Interviewer: We start with an 87-residue minibinder against an excisionase-family DNA binding domain-containing protein from Micromonospora.

The target sequence: MATTDNRLYTIDEVCDLFRCGKSTIYKLMDSGELRSVKIGALRRIPVKAADEYLARQMGEAVTVDAA

The starting binder: SNLSPAEKEAREAKIQRILDAVRDRIRGNPEARRRVRRARRALEAIKRRKAGGKPTSSLLLNAILAYLYLMIRKFLGPELYDRLRRQ

Co-folded model of the target and the binder:
Amino acid sequence: MATTDNRLYTIDEVCDLFRCGKSTIYKLMDSGELRSVKIGALRRIPVKAADEYLARQMGEAVTVDAA
Amino acid sequence: SNLSPAEKEAREAKIQRILDAVRDRIRGNPEARRRVRRARRALEAIKRRKAGGKPTSSLLLNAILAYLYLMIRKFLGPELYDRLRRQ
């Protein structure tokens, strides 16, 4: 049984979670902001990568606001 | 992606309801508490910007919500996660 730390999201699942379109997710992957892996021909996003990206977005927002 | 003003208010209210719903459930989990504190600080930053007449970021509201859902699924279980997502 896989743990939640080892889970891999499809692009569609991340779109649903982030409430954004595929073009946004592709841009984030292309820029390196959202880490992904290839499993054969399929591109997946580790749960940890999604978690790290979201934490950075919130931390950046707090830092900019406090300055 | 781009939320109307009404959708932004609803998303903010949803985040607040989630924060309230998990408060007692995370007391014994320091990692979950740290994640909730991070989400709460980001929400406070949104509220300060709004009080100053500045626009509210749809991307940030959605990021806070997604972050909380990931925390809930990881530390509080998929049943609570599914329930809160449906509300």

How does the binder sit?

Designer: Mainly through its second and third helices. Helix 3 lies across target L17, F18, L54 and M58, while R35 and R48 on helix 2 form salt bridges to target D51 and D65. All structures and outcomes here are computed, not measured, and may be mistaken.

Interviewer: The first step is L84->F, at a helix 4 position with no lasting target contact. Would the complex be more or less stable?

Designer: More stable, by prediction, so this becomes the running best. F84 makes no lasting contact either, leaving the gain unexplained.

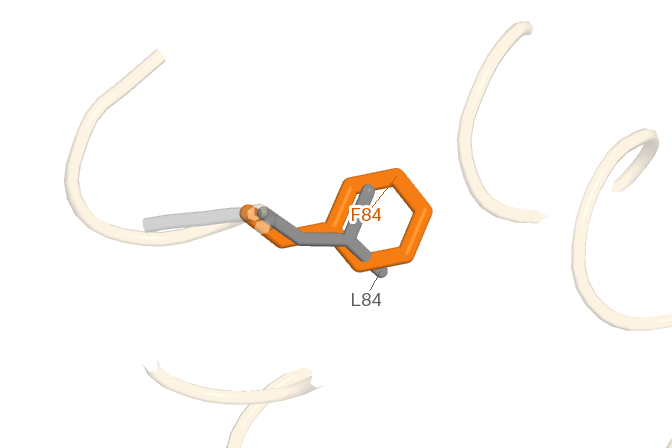
Binder L84->F, old side chain gray and new orange; target residues, blue in close-ups, are too distant to appear. Only one of the repeated predictions is pictured each time, with dashes for its possible hydrogen bonds; a bond that most other predictions lack is treated as absent in the text.

Interviewer: I64 on helix 3 rests against target M58. Is I64->M enhancing, neutral or detrimental for affinity?

Designer: Neutral in the model, so I64 stays. Methionine also meets M58, suggesting either hydrophobic side chain serves.

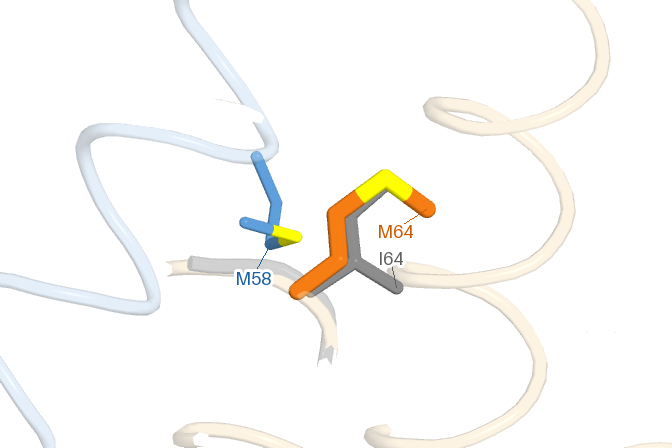
Binder I64->M beside target M58.

Interviewer: L70 on helix 3 sits among target Y9, L17, A50 and D51. How does L70->M affect the favourability of binding?

Designer: It is predicted to be about unchanged, and L70 remains. Methionine trades target Y9 for V47, probably flexing to fit the same space.

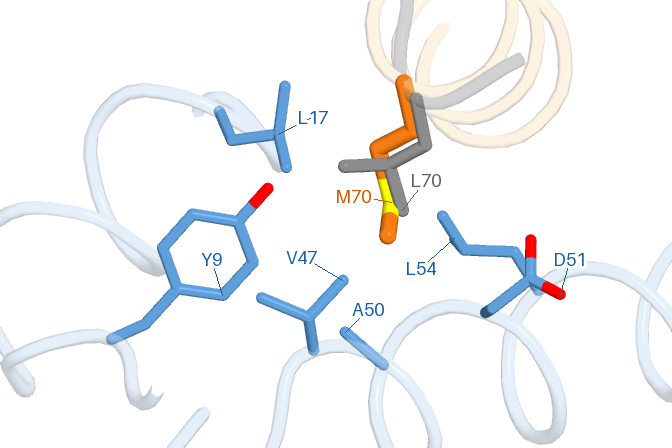
Binder L70->M among target Y9, L17, V47, A50 and D51.

Interviewer: R35 pairs with target D51. Is complex formation favoured or disfavoured by R35->N?

Designer: Strongly disfavoured in the prediction, so R35 stays. Asparagine holds no steady contact. Short and uncharged, it cannot replace the salt bridge, which likely explains the loss.

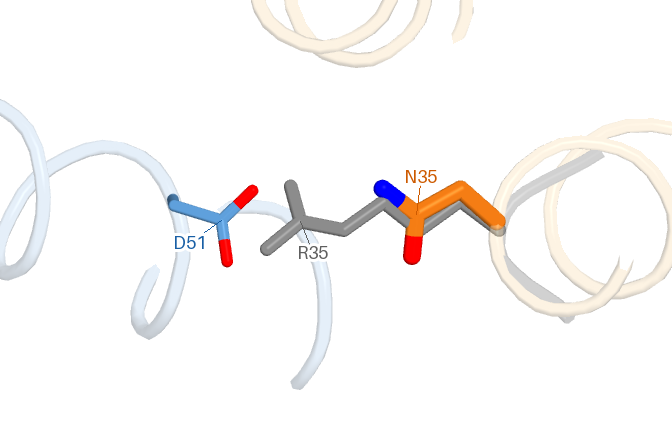
Binder R35->N with target D51.

Interviewer: I46 on helix 2 has no regular partner on the target. Would I46->Y make the complex more or less stable?

Designer: More stable, as modelled, and it joins the running best. Y46 finds no partner either. Binder R11 now leans on target R19, but that doesn't clearly explain the improvement.

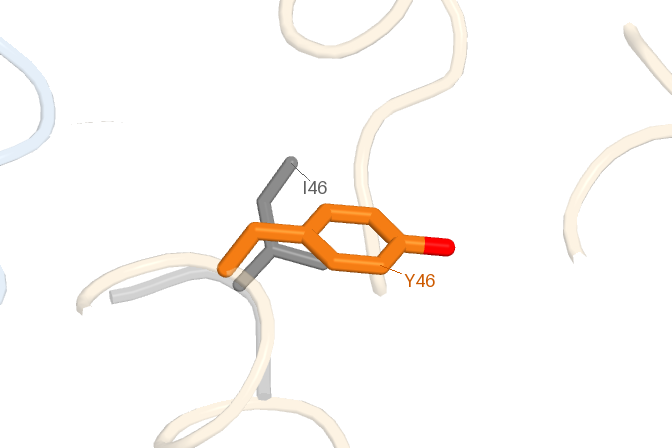
Binder I46->Y, with no target residue near enough to draw.

Interviewer: R73 on helix 3 lies near the similarly charged target R7. How would you classify R73->L?

Designer: Neutral for predicted affinity, so it isn't kept. Leucine touches target T4 and removes the like-charge pairing, which apparently costs little.

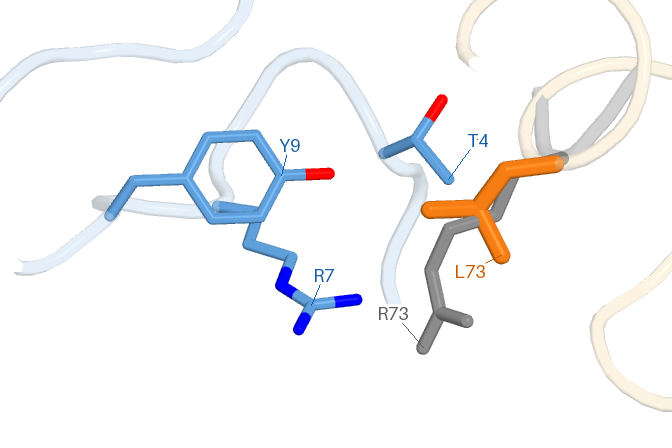
Binder R73->L near target T4, R7 and Y9.

Interviewer: Back to L70, against target Y9, L17, A50 and D51. Does favourability go up or down with L70->F?

Designer: Computed favourability goes down sharply, and leucine stays. The ring reaches target V47 instead of A50, and binder Y69 loses target L17. Rigid bulk probably disturbs the neighbouring packing.

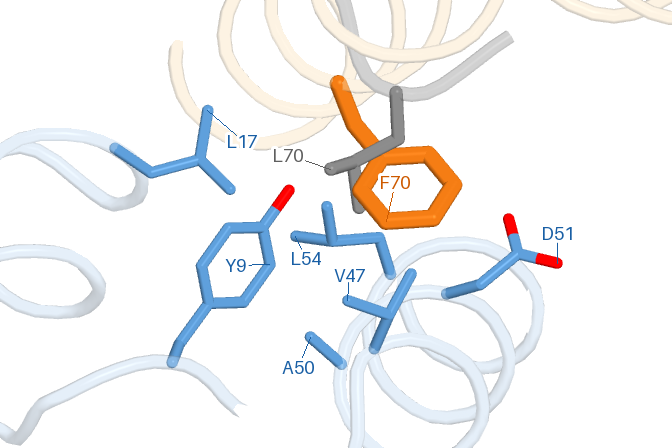
Binder L70->F among target Y9, L17, V47, A50 and D51.

Interviewer: This step combines A63->L and Y81->A. A63 on helix 3 just grazes target L54 and M58, and Y81 on helix 4 has no lasting contact. Is complex formation favoured?

Designer: Favoured, by prediction, and both mutations enter the running best. L63 nestles against target F18, L54 and Q57, while A81 stays out of contact. Binder R85 gains a hydrogen bond to the backbone of target D16, though some packing elsewhere is lost. Leucine plausibly fills a hydrophobic gap, but neither mutation can be credited alone.

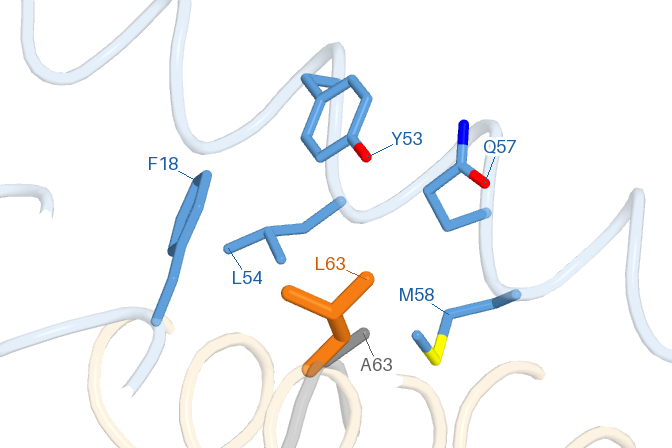
Binder A63->L beside target F18, L54, Q57 and M58.

Interviewer: R11 on helix 1 sits near another positive charge, target R19. Would R11->Q change the complex's stability?

Designer: It is expected to be about equally stable, so R11 stays. Glutamine only brushes R19, and relieving a like charge again seems to matter little.

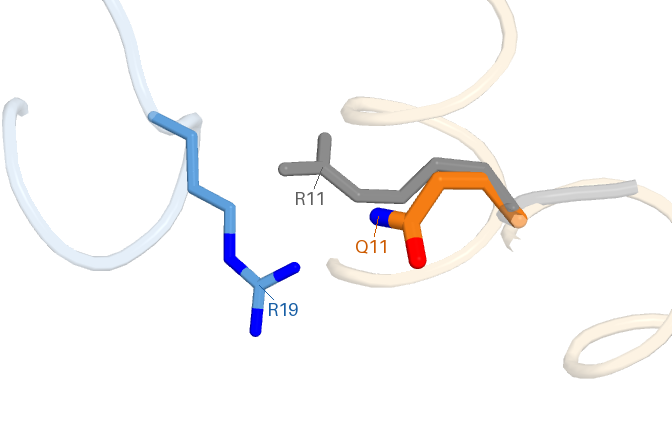
Binder R11->Q near target R19.

Interviewer: K74 on helix 3 currently just skims target T3. Is K74->R enhancing, neutral or detrimental?

Designer: Neutral, as computed, and K74 remains. Arginine forms a salt bridge with target D5, but pairing with a loop that may be mobile and exposed perhaps earns little.

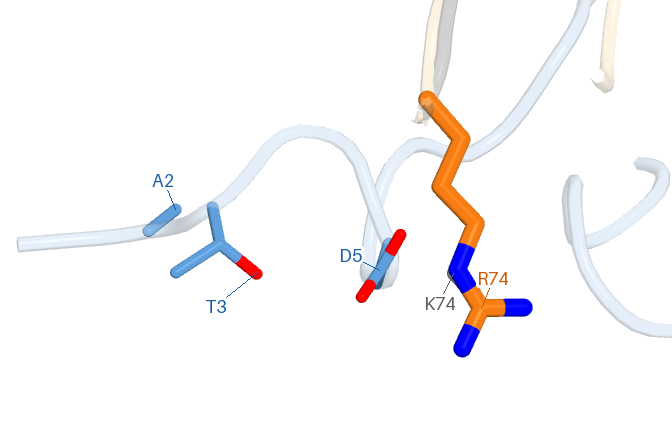
Binder K74->R near target A2, T3 and D5.

Interviewer: Y67 on helix 3 covers target L54, A55 and M58. What does Y67->R do to favourability?

Designer: It falls steeply in the prediction, so tyrosine stays. Arginine keeps those partners and adds a salt bridge to target D51, while binder R38 loses target M58. This hydrophobic surface probably suits a broad ring better than a charged chain.

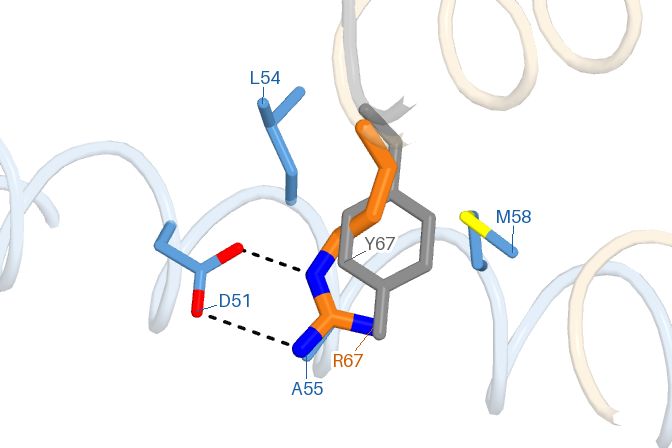
Binder Y67->R against target D51, L54, A55 and M58.

Interviewer: L70 still meets target Y9, L17, A50 and D51. Does L70->W favour or disfavour the complex?

Designer: The model strongly disfavours it, and it is dropped. Like phenylalanine, tryptophan exchanges target A50 for V47, again suggesting a site too tight for aromatic rings.

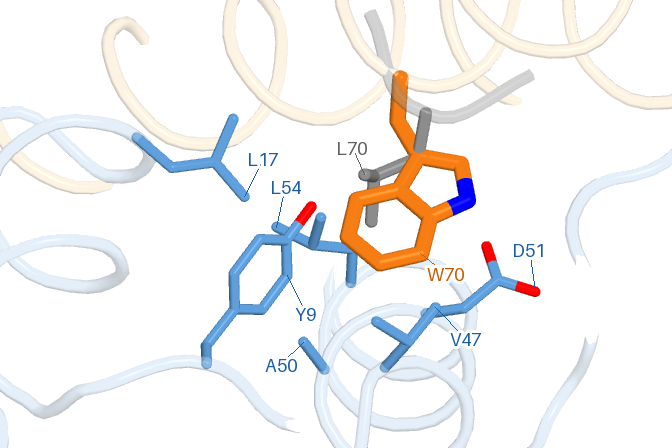
Binder L70->W among target Y9, L17, V47, A50 and D51.

Interviewer: A66 on helix 3 tucks against target L17, F18 and L54. With A66->W, is the complex more or less stable?

Designer: Far less stable, by prediction, so alanine stays. Tryptophan keeps L17 and L54 but loses F18. The binder shifts, and its R35 parts from target D51. The large ring likely wedges the surfaces apart.

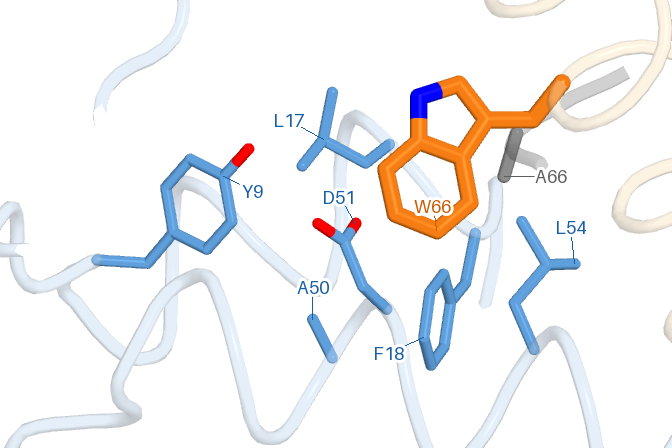
Binder A66->W beside target L17, F18, D51 and L54.

Interviewer: How would you classify L70->R, which puts a charge where leucine touches target Y9, L17, A50 and D51?

Designer: Neutral for modelled affinity, leaving the running best unchanged. R70 lies against target L17 and pairs with D51, while binder R35 loses that bridge. The flexible chain seems to fit, with one salt bridge merely replacing another.

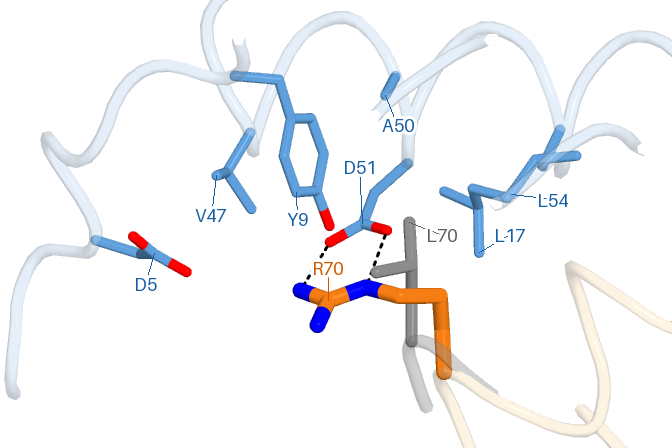
Binder L70->R among target Y9, L17, A50 and D51.

Interviewer: R49 on helix 2 lightly touches target V64 and D65, and L65 on helix 3 grazes target R19. How do R49->S and L65->A together affect favourability?

Designer: It is essentially unaffected in the prediction, and neither is kept. S49 brushes target D65, A65 has no steady contact, and binder N62 and R85 pick up contacts with target R19. The original light touches probably contribute little.

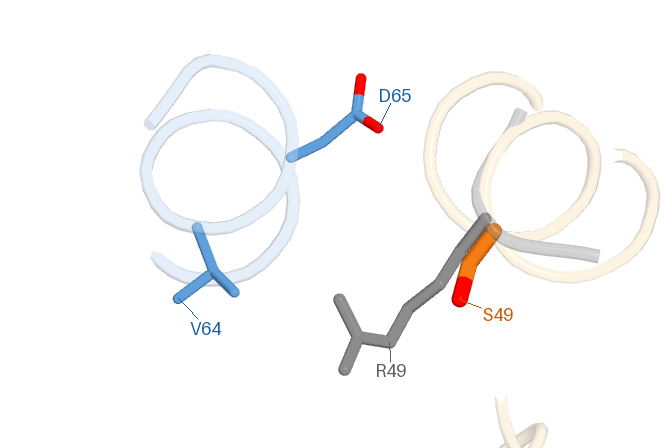
Binder R49->S near target V64 and D65.

Interviewer: L63 rests on target F18, L54 and Q57. Is complex formation favoured or disfavoured by L63->I?

Designer: Disfavoured, as computed, so leucine stays. Isoleucine keeps L54 and Q57 but swaps F18 for M58, and binder A66 also loses F18. Branching nearer the backbone probably makes it a poorer shape for reaching that ring.

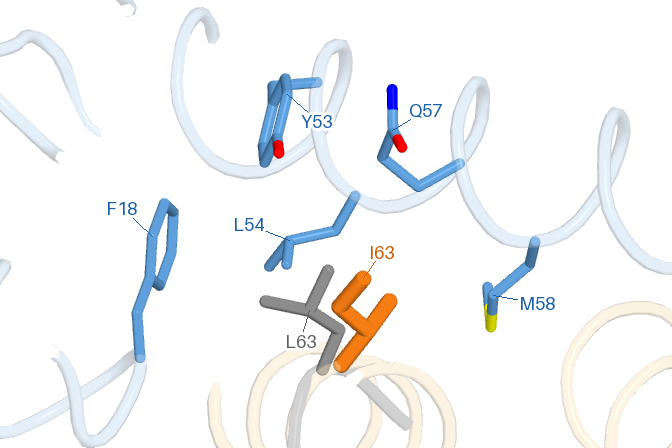
Binder L63->I beside target F18, L54, Q57 and M58.

Interviewer: Which design comes out best overall?

Designer: The one carrying L84->F, I46->Y, A63->L and Y81->A. It is predicted to bind far better than the start, with a confidently modelled interface.

Its sequence: SNLSPAEKEAREAKIQRILDAVRDRIRGNPEARRRVRRARRALEAYKRRKAGGKPTSSLLLNLILAYLYLMIRKFLGPELADRFRRQ

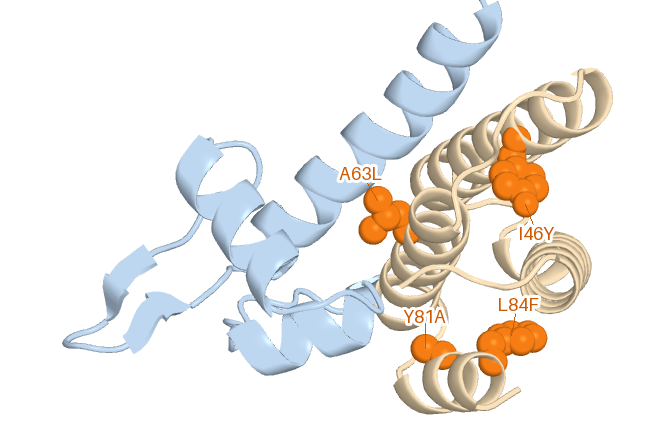
The final complex, target pale blue and binder pale orange, with side chains that differ from the start as orange spheres.

Interviewer: So what does this target want from a binder?

Designer: The predictions favour a helix fitted closely over target L17, F18, L54 and M58. On the binder, that means leucine at 63, a small residue at 66, tyrosine at 67, and leucine or a flexible chain at 70, with isoleucine or methionine at 64. They also favour an arginine paired with target D51, here R35. Binder Y46 and F84 help too, for reasons the contacts don't reveal.

They give little reward for removing nearby like charges or adding a bridge to the target's N-terminal loop. They argue against aromatic rings at 70, great bulk at 66, arginine at 67, isoleucine at 63, and giving up the salt bridge to target D51.